Biochemist: The target is a bacterial four helix bundle protein, with this sequence: MESKKYRHPQIFADVLVLYKQYFQAHSNLPKLFRVTIGSEILSELSSLMRLITLANFKKENSEDWKEAISCLKDIRSRVELLKSYFFVAWEMKLISHGFYADVSNRIESISKQAARWEAWIRKQLTNNKHRS

The starting minibinder is: DDLEEQFKELIRVLGRVFNLDEFDREDLEILFALQAKLARGEDSDDGDGDPEIEKIVKPVEKVLKKIFARLRKKYKKKLDEDD

Structure prediction before any mutation:
Amino acid sequence: MESKKYRHPQIFADVLVLYKQYFQAHSNLPKLFRVTIGSEILSELSSLMRLITLANFKKENSEDWKEAISCLKDIRSRVELLKSYFFVAWEMKLISHGFYADVSNRIESISKQAARWEAWIRKQLTNNKHRS
Amino acid sequence: DDLEEQFKELIRVLGRVFNLDEFDREDLEILFALQAKLARGEDSDDGDGDPEIEKIVKPVEKVLKKIFARLRKKYKKKLDEDD
């Protein structure tokens, strides 16, 4: 319809919190970790924000819904890699148990939100067999 | 030595986290060659920037990007199958 007030979905806010949380820790990590795994963490978080934004704009018709599903599958796979990156940092004793628990819980919440969002879109596609 | 120890720990942890099945033969050959080079104390004489970090970061980054691309595809495939 007419564009309403712009606002980011909750999943975007959760990714942004995760980004800020990691960014604050990043400078305290060893240089080798920062330029390898740390760089990938930042890159993946930026990609998540981009993909969420794209998916959020793709909700007007069935073609948009197919594109949104592709974005959400990409989001879900990148979230799994992100879990692995933080596990590496924890195994290397570079982040505390508390920090690891916090980011793990947030990553799992992001994963569940993406899965629920994708499921909702797939239901719309199944129900839209003779749309006007 | 500090870099060598950081590298050894990174490779060890990656092997545990991602399983050896997620590495292809080419990736393992690159990592083993780099590990052997570090163990002998040899360095690259290319001189294209920060010499110690670039000697390690570029090869490791290339291998990691390949592994991550394959894992993303694998996770996408699993998501489709769990559909």

Structural biologist: Every structure and every change in binding here is a prediction, and none is a measurement.

Biochemist: What does R16E do in the binder's first helix?

Structural biologist: The score is essentially unchanged, so the start remains the working design. With either charge, the binder has no reliable placement on the target.

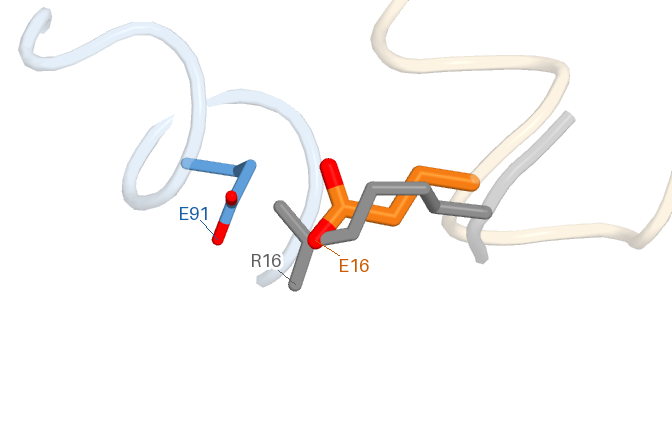
R16E near target E91, with the old side chain gray, the new one orange and target residues blue. Throughout, dashed lines are the polar contacts of just the one model drawn; only those that persist from model to model count as bonds in the text.

Biochemist: And I53L with D80S, in helix 3?

Structural biologist: Another tie, and neither is kept. The mutant places L53 against target K31 and V35, and S80 faintly against K73, without a predicted benefit.

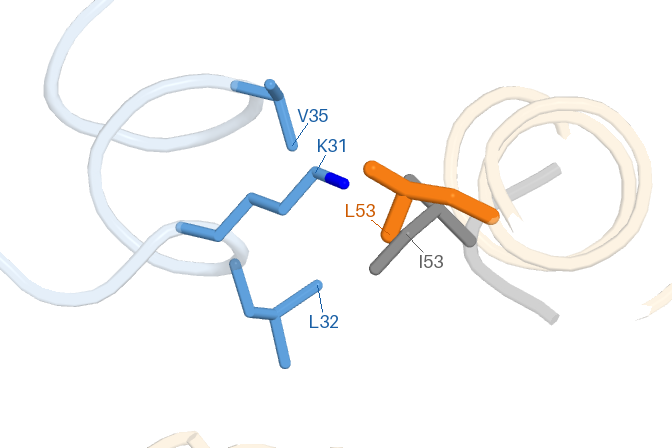
I53L with target K31, L32 and V35.

Biochemist: What about F23D in a loop, with L79M in helix 3?

Structural biologist: A large predicted gain makes this the working design. The binder now settles into position, with M79 against target R76 and S77, while D23 has no consistent partner. Either substitution could be responsible.

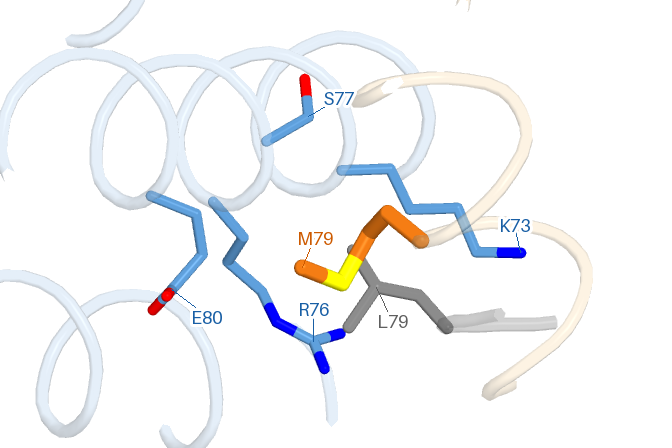
L79M with target K73, R76, S77 and E80.

Biochemist: How does L10V in helix 1 fare alongside E61V in helix 3?

Structural biologist: It is far inferior by the score. L10 lies against target L32 and M92, but valine reaches only M92, which binder V13 stops packing against. Position 61 stays marginal. Lost hydrophobic reach is a plausible cause, though the pair is not separated.

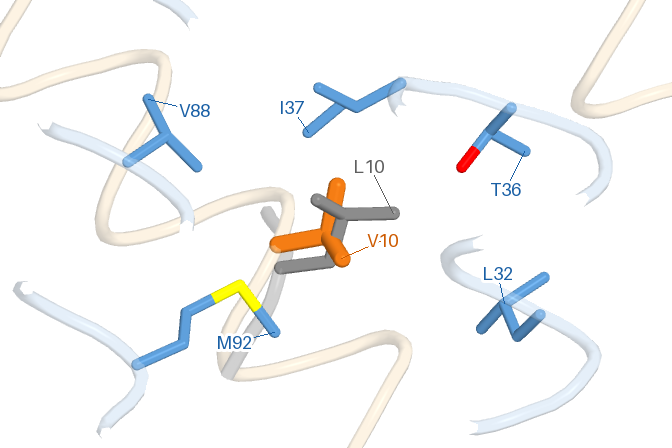
L10V with target L32, T36, I37, V88 and M92.

Biochemist: And L3Q, early in helix 1?

Structural biologist: That brings a large predicted loss. Leucine rests on target L32, whereas glutamine only grazes it, suggesting that this spot needs a nonpolar partner.

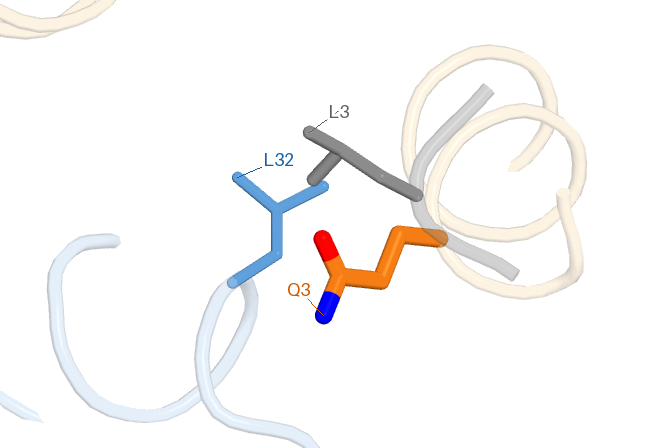
L3Q with target L32.

Biochemist: What happens with F68L in helix 3?

Structural biologist: The predicted loss is large. The ring covers target T36, I37, E40 and Y85, and leucine keeps only the latter two. Binder F18 and R72 also lose contacts, although Y75 gains one with target S77. The broad ring probably helps seat both helices.

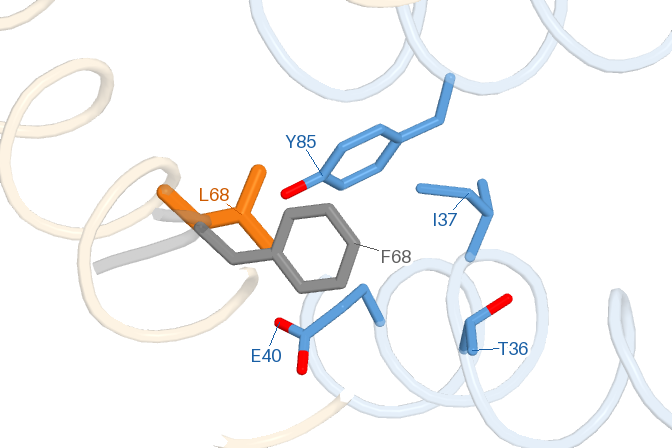
F68L with target T36, I37, E40 and Y85.

Biochemist: Take R12K in helix 1 and R72M in helix 3.

Structural biologist: By the score, this mutant is far inferior, and its placement is uncertain. R12 only brushes target E91, but R72 forms salt bridges with target E40 and E44 and packs against L81. Methionine cannot pair with those acids, making it the likelier culprit.

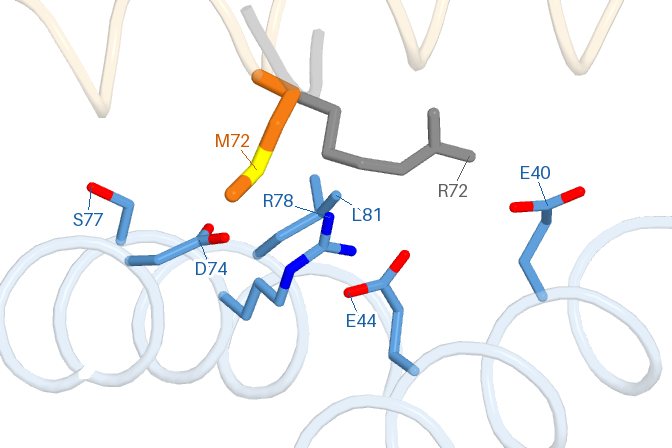
R72M with target E40, E44, D74, S77, R78 and L81.

Biochemist: What about L10Q with F18L, both in helix 1?

Structural biologist: A large predicted loss, with no dependable pose. L10 normally meets target L32 and M92, while F18 spans L81, S84, Y85 and V88. Added polarity at one hydrophobic site or a missing ring at the other could explain it.

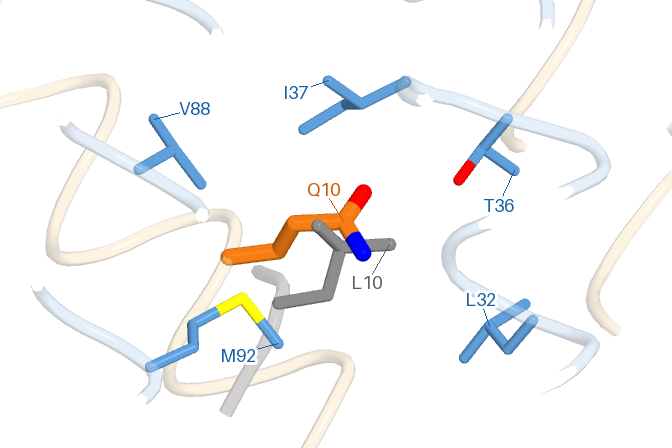
L10Q with target L32, T36, I37, V88 and M92.

Biochemist: And L14E with F18M, one turn apart?

Structural biologist: Again far inferior by the score, with no clear docking position. L14 sits at the edge of target I37 and V88, where a carboxylate would probably be poorly accommodated, but the F18 ring disappears too.

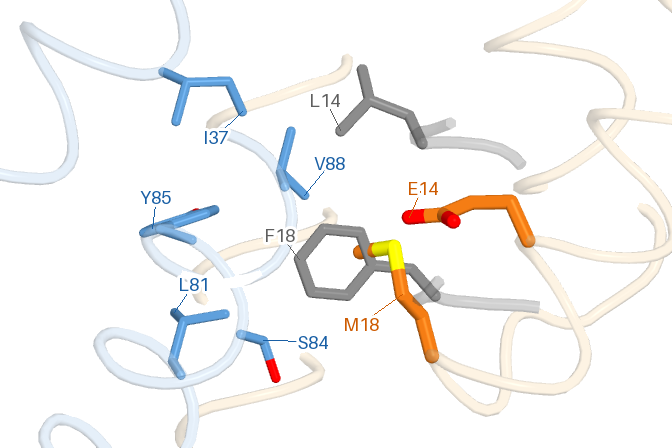
F18M and L14E, laid onto the earlier design's pose, with target I37, L81, S84, Y85 and V88.

Biochemist: How about L14M with Y75W in helix 3?

Structural biologist: The pair gives a large predicted loss, and the pose becomes uncertain. Y75 packs against target E80 and L81 and hydrogen bonds to S84. Bulkier tryptophan may not reproduce that fit, though replacing the lightly contacting L14 could also matter.

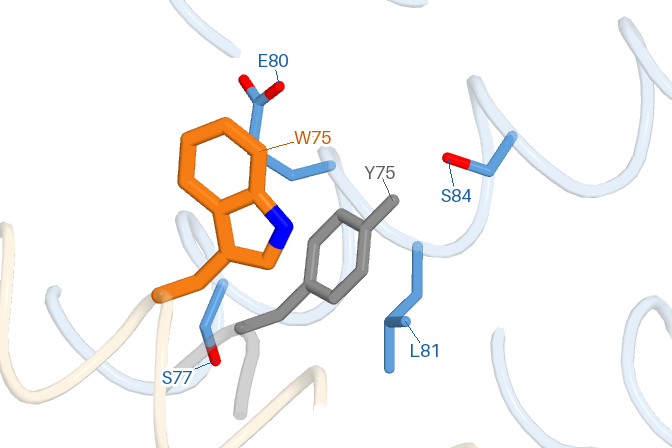
Y75W with target S77, E80, L81 and S84.

Biochemist: What does F18M do with D80W?

Structural biologist: This mutant is inferior by the score. M18 keeps none of the ring's contacts steadily, and W80 trades a salt bridge with target K73 for packing against it. Binder L10 picks up target I37, apparently too little compensation.

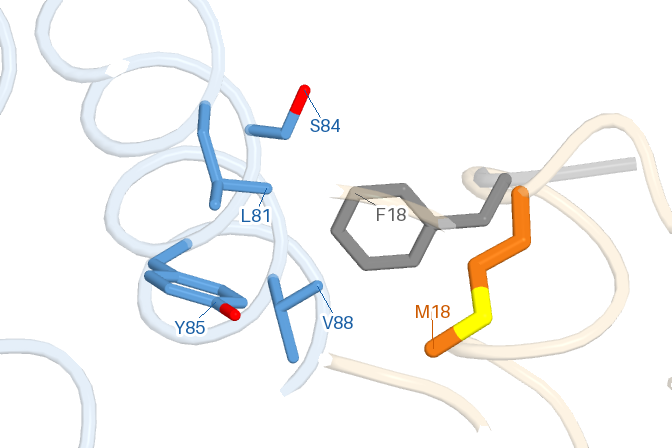
F18M with target L81, S84, Y85 and V88.

Biochemist: And V13L in helix 1 with K76H in helix 3?

Structural biologist: The result is a large predicted loss. Like valine, L13 meets target V88, E91 and M92, while H76 packs against target D74, which lysine only skims. These contacts do not explain the drop.

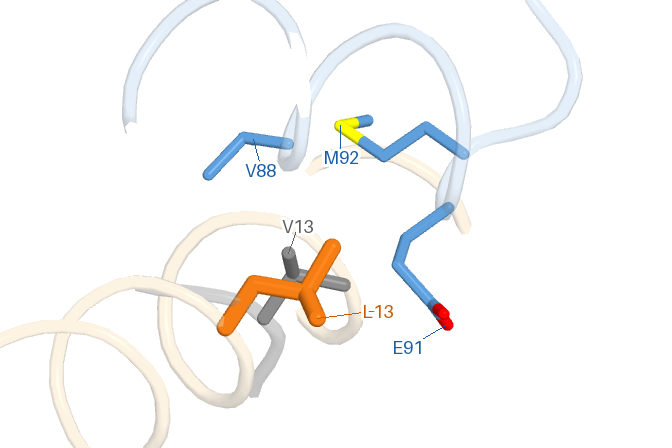
V13L with target V88, E91 and M92.

Biochemist: What about L10M alone?

Structural biologist: It is superior by the score and joins the working design. Methionine keeps target L32 and M92 and adds I37, while binder L14 closes onto I37 and V88. The longer, flexible chain seems to fill this hydrophobic patch better, even though binder R72 loses its bridge to target E44.

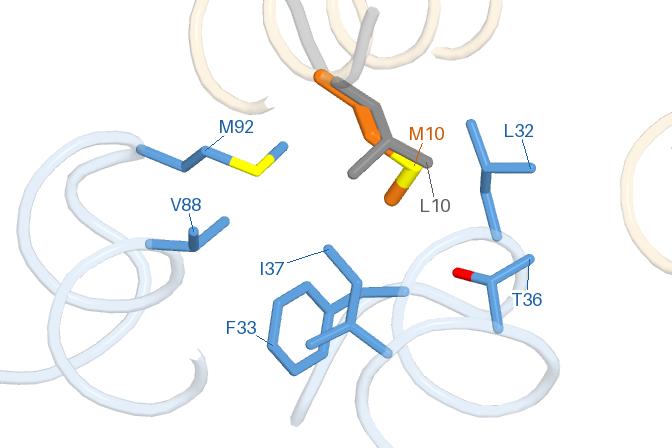
L10M with target L32, F33, T36, I37, V88 and M92.

Biochemist: And F18V alone?

Structural biologist: A large predicted loss follows, and the binder has no trustworthy placement. Valine is presumably too small to span target L81, S84, Y85 and V88. This isolates position 18 and fits the losses in mutants carrying leucine or methionine there.

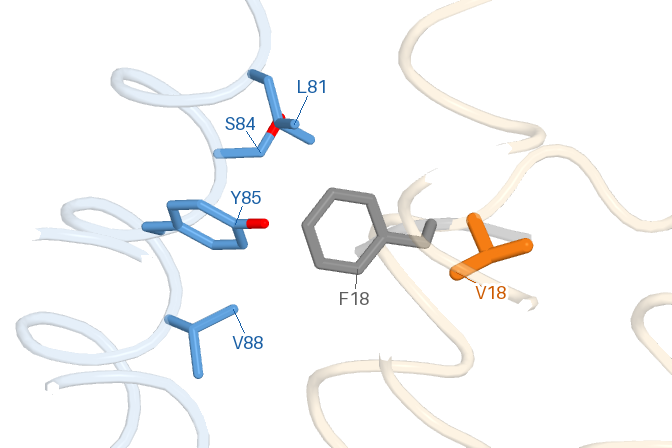
F18V with target L81, S84, Y85 and V88.

Biochemist: What happens when F68L accompanies Y75R?

Structural biologist: The combination is far inferior by the score and lacks a reliable pose. Helix 3 gives up one ring by target I37 and Y85 and another by L81 and S84. F68L is already costly alone, so arginine's share is unclear.

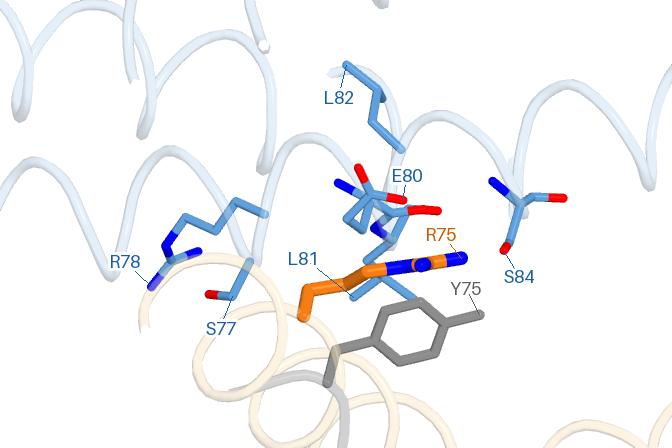
Y75R, laid onto the earlier design's pose, with target S77, R78, E80, L81, L82 and S84.

Biochemist: And F68R with D83Q at the binder's tail?

Structural biologist: The predicted loss is large, with placement again in doubt. Arginine might pair with target E40, but probably replaces the ring's packing poorly. Glutamine also removes D83's salt bridges to target K73 and R76, while easing repulsion from E118.

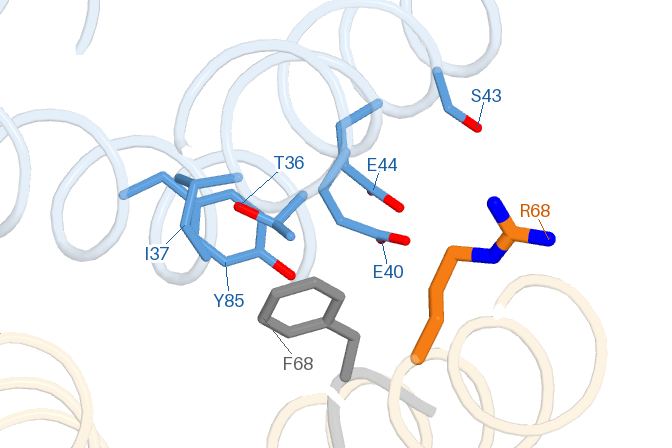
F68R with target T36, I37, E40, S43, E44 and Y85.

Biochemist: How do F7L and E9K fare in helix 1?

Structural biologist: They give a predicted gain and are both kept. L7 preserves the packing on target L32, which binder V60 now also meets. E9 hardly reaches target E91 and M92, whereas K9 packs against M92 and hydrogen bonds to its backbone. Removing an acid near E91 may help, but neither substitution is isolated.

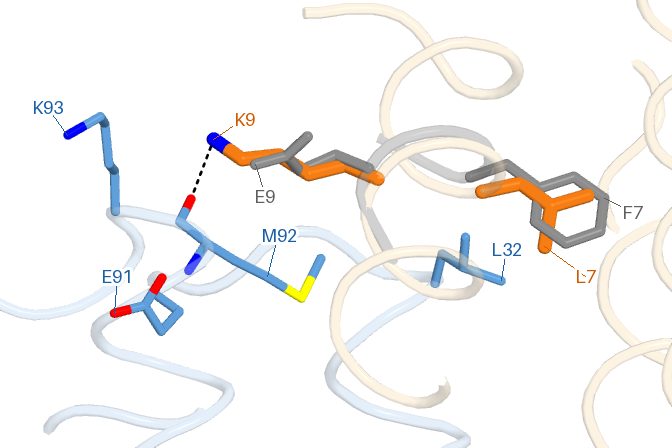
E9K and F7L with target L32, E91, M92 and K93.

Biochemist: Which design is best overall?

Structural biologist: The one carrying F7L, E9K, L10M, F23D and L79M, far superior to the start by the score and with a confidently predicted interface: DDLEEQLKKMIRVLGRVFNLDEDDREDLEILFALQAKLARGEDSDDGDGDPEIEKIVKPVEKVLKKIFARLRKKYKKKMDEDD

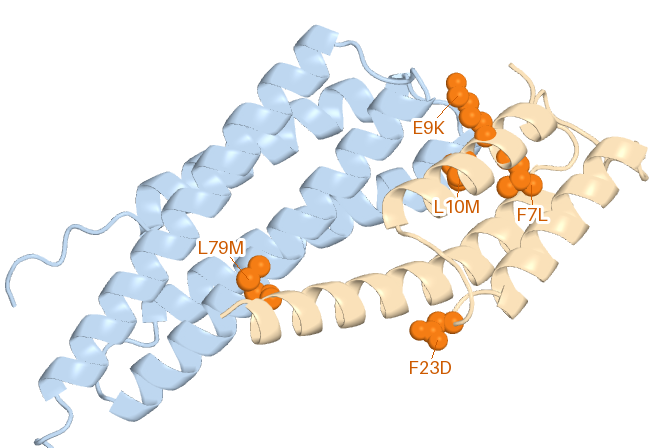
The final complex, with the target pale blue, the binder pale orange and side chains differing from the start as orange spheres.

Biochemist: So what does this target want from a binder?

Structural biologist: The predictions favor a nonpolar face built from helices 1 and 3. Binder L3, L7 and M10 gather around target L32, with methionine also reaching F33, I37 and M92, while binder V13 and L14 cover target V88. Phenylalanines at binder positions 18 and 68 have the strongest support, since each is costly to shrink on its own.

With less certainty, they favor binder Y75 by target S84, R72 opposite target E40, K9 at target M92, and M79 against target R76 and S77. They argue against smaller or charged replacements for the two phenylalanines, and against polar side chains on the hydrophobic face, most clearly at binder position 3.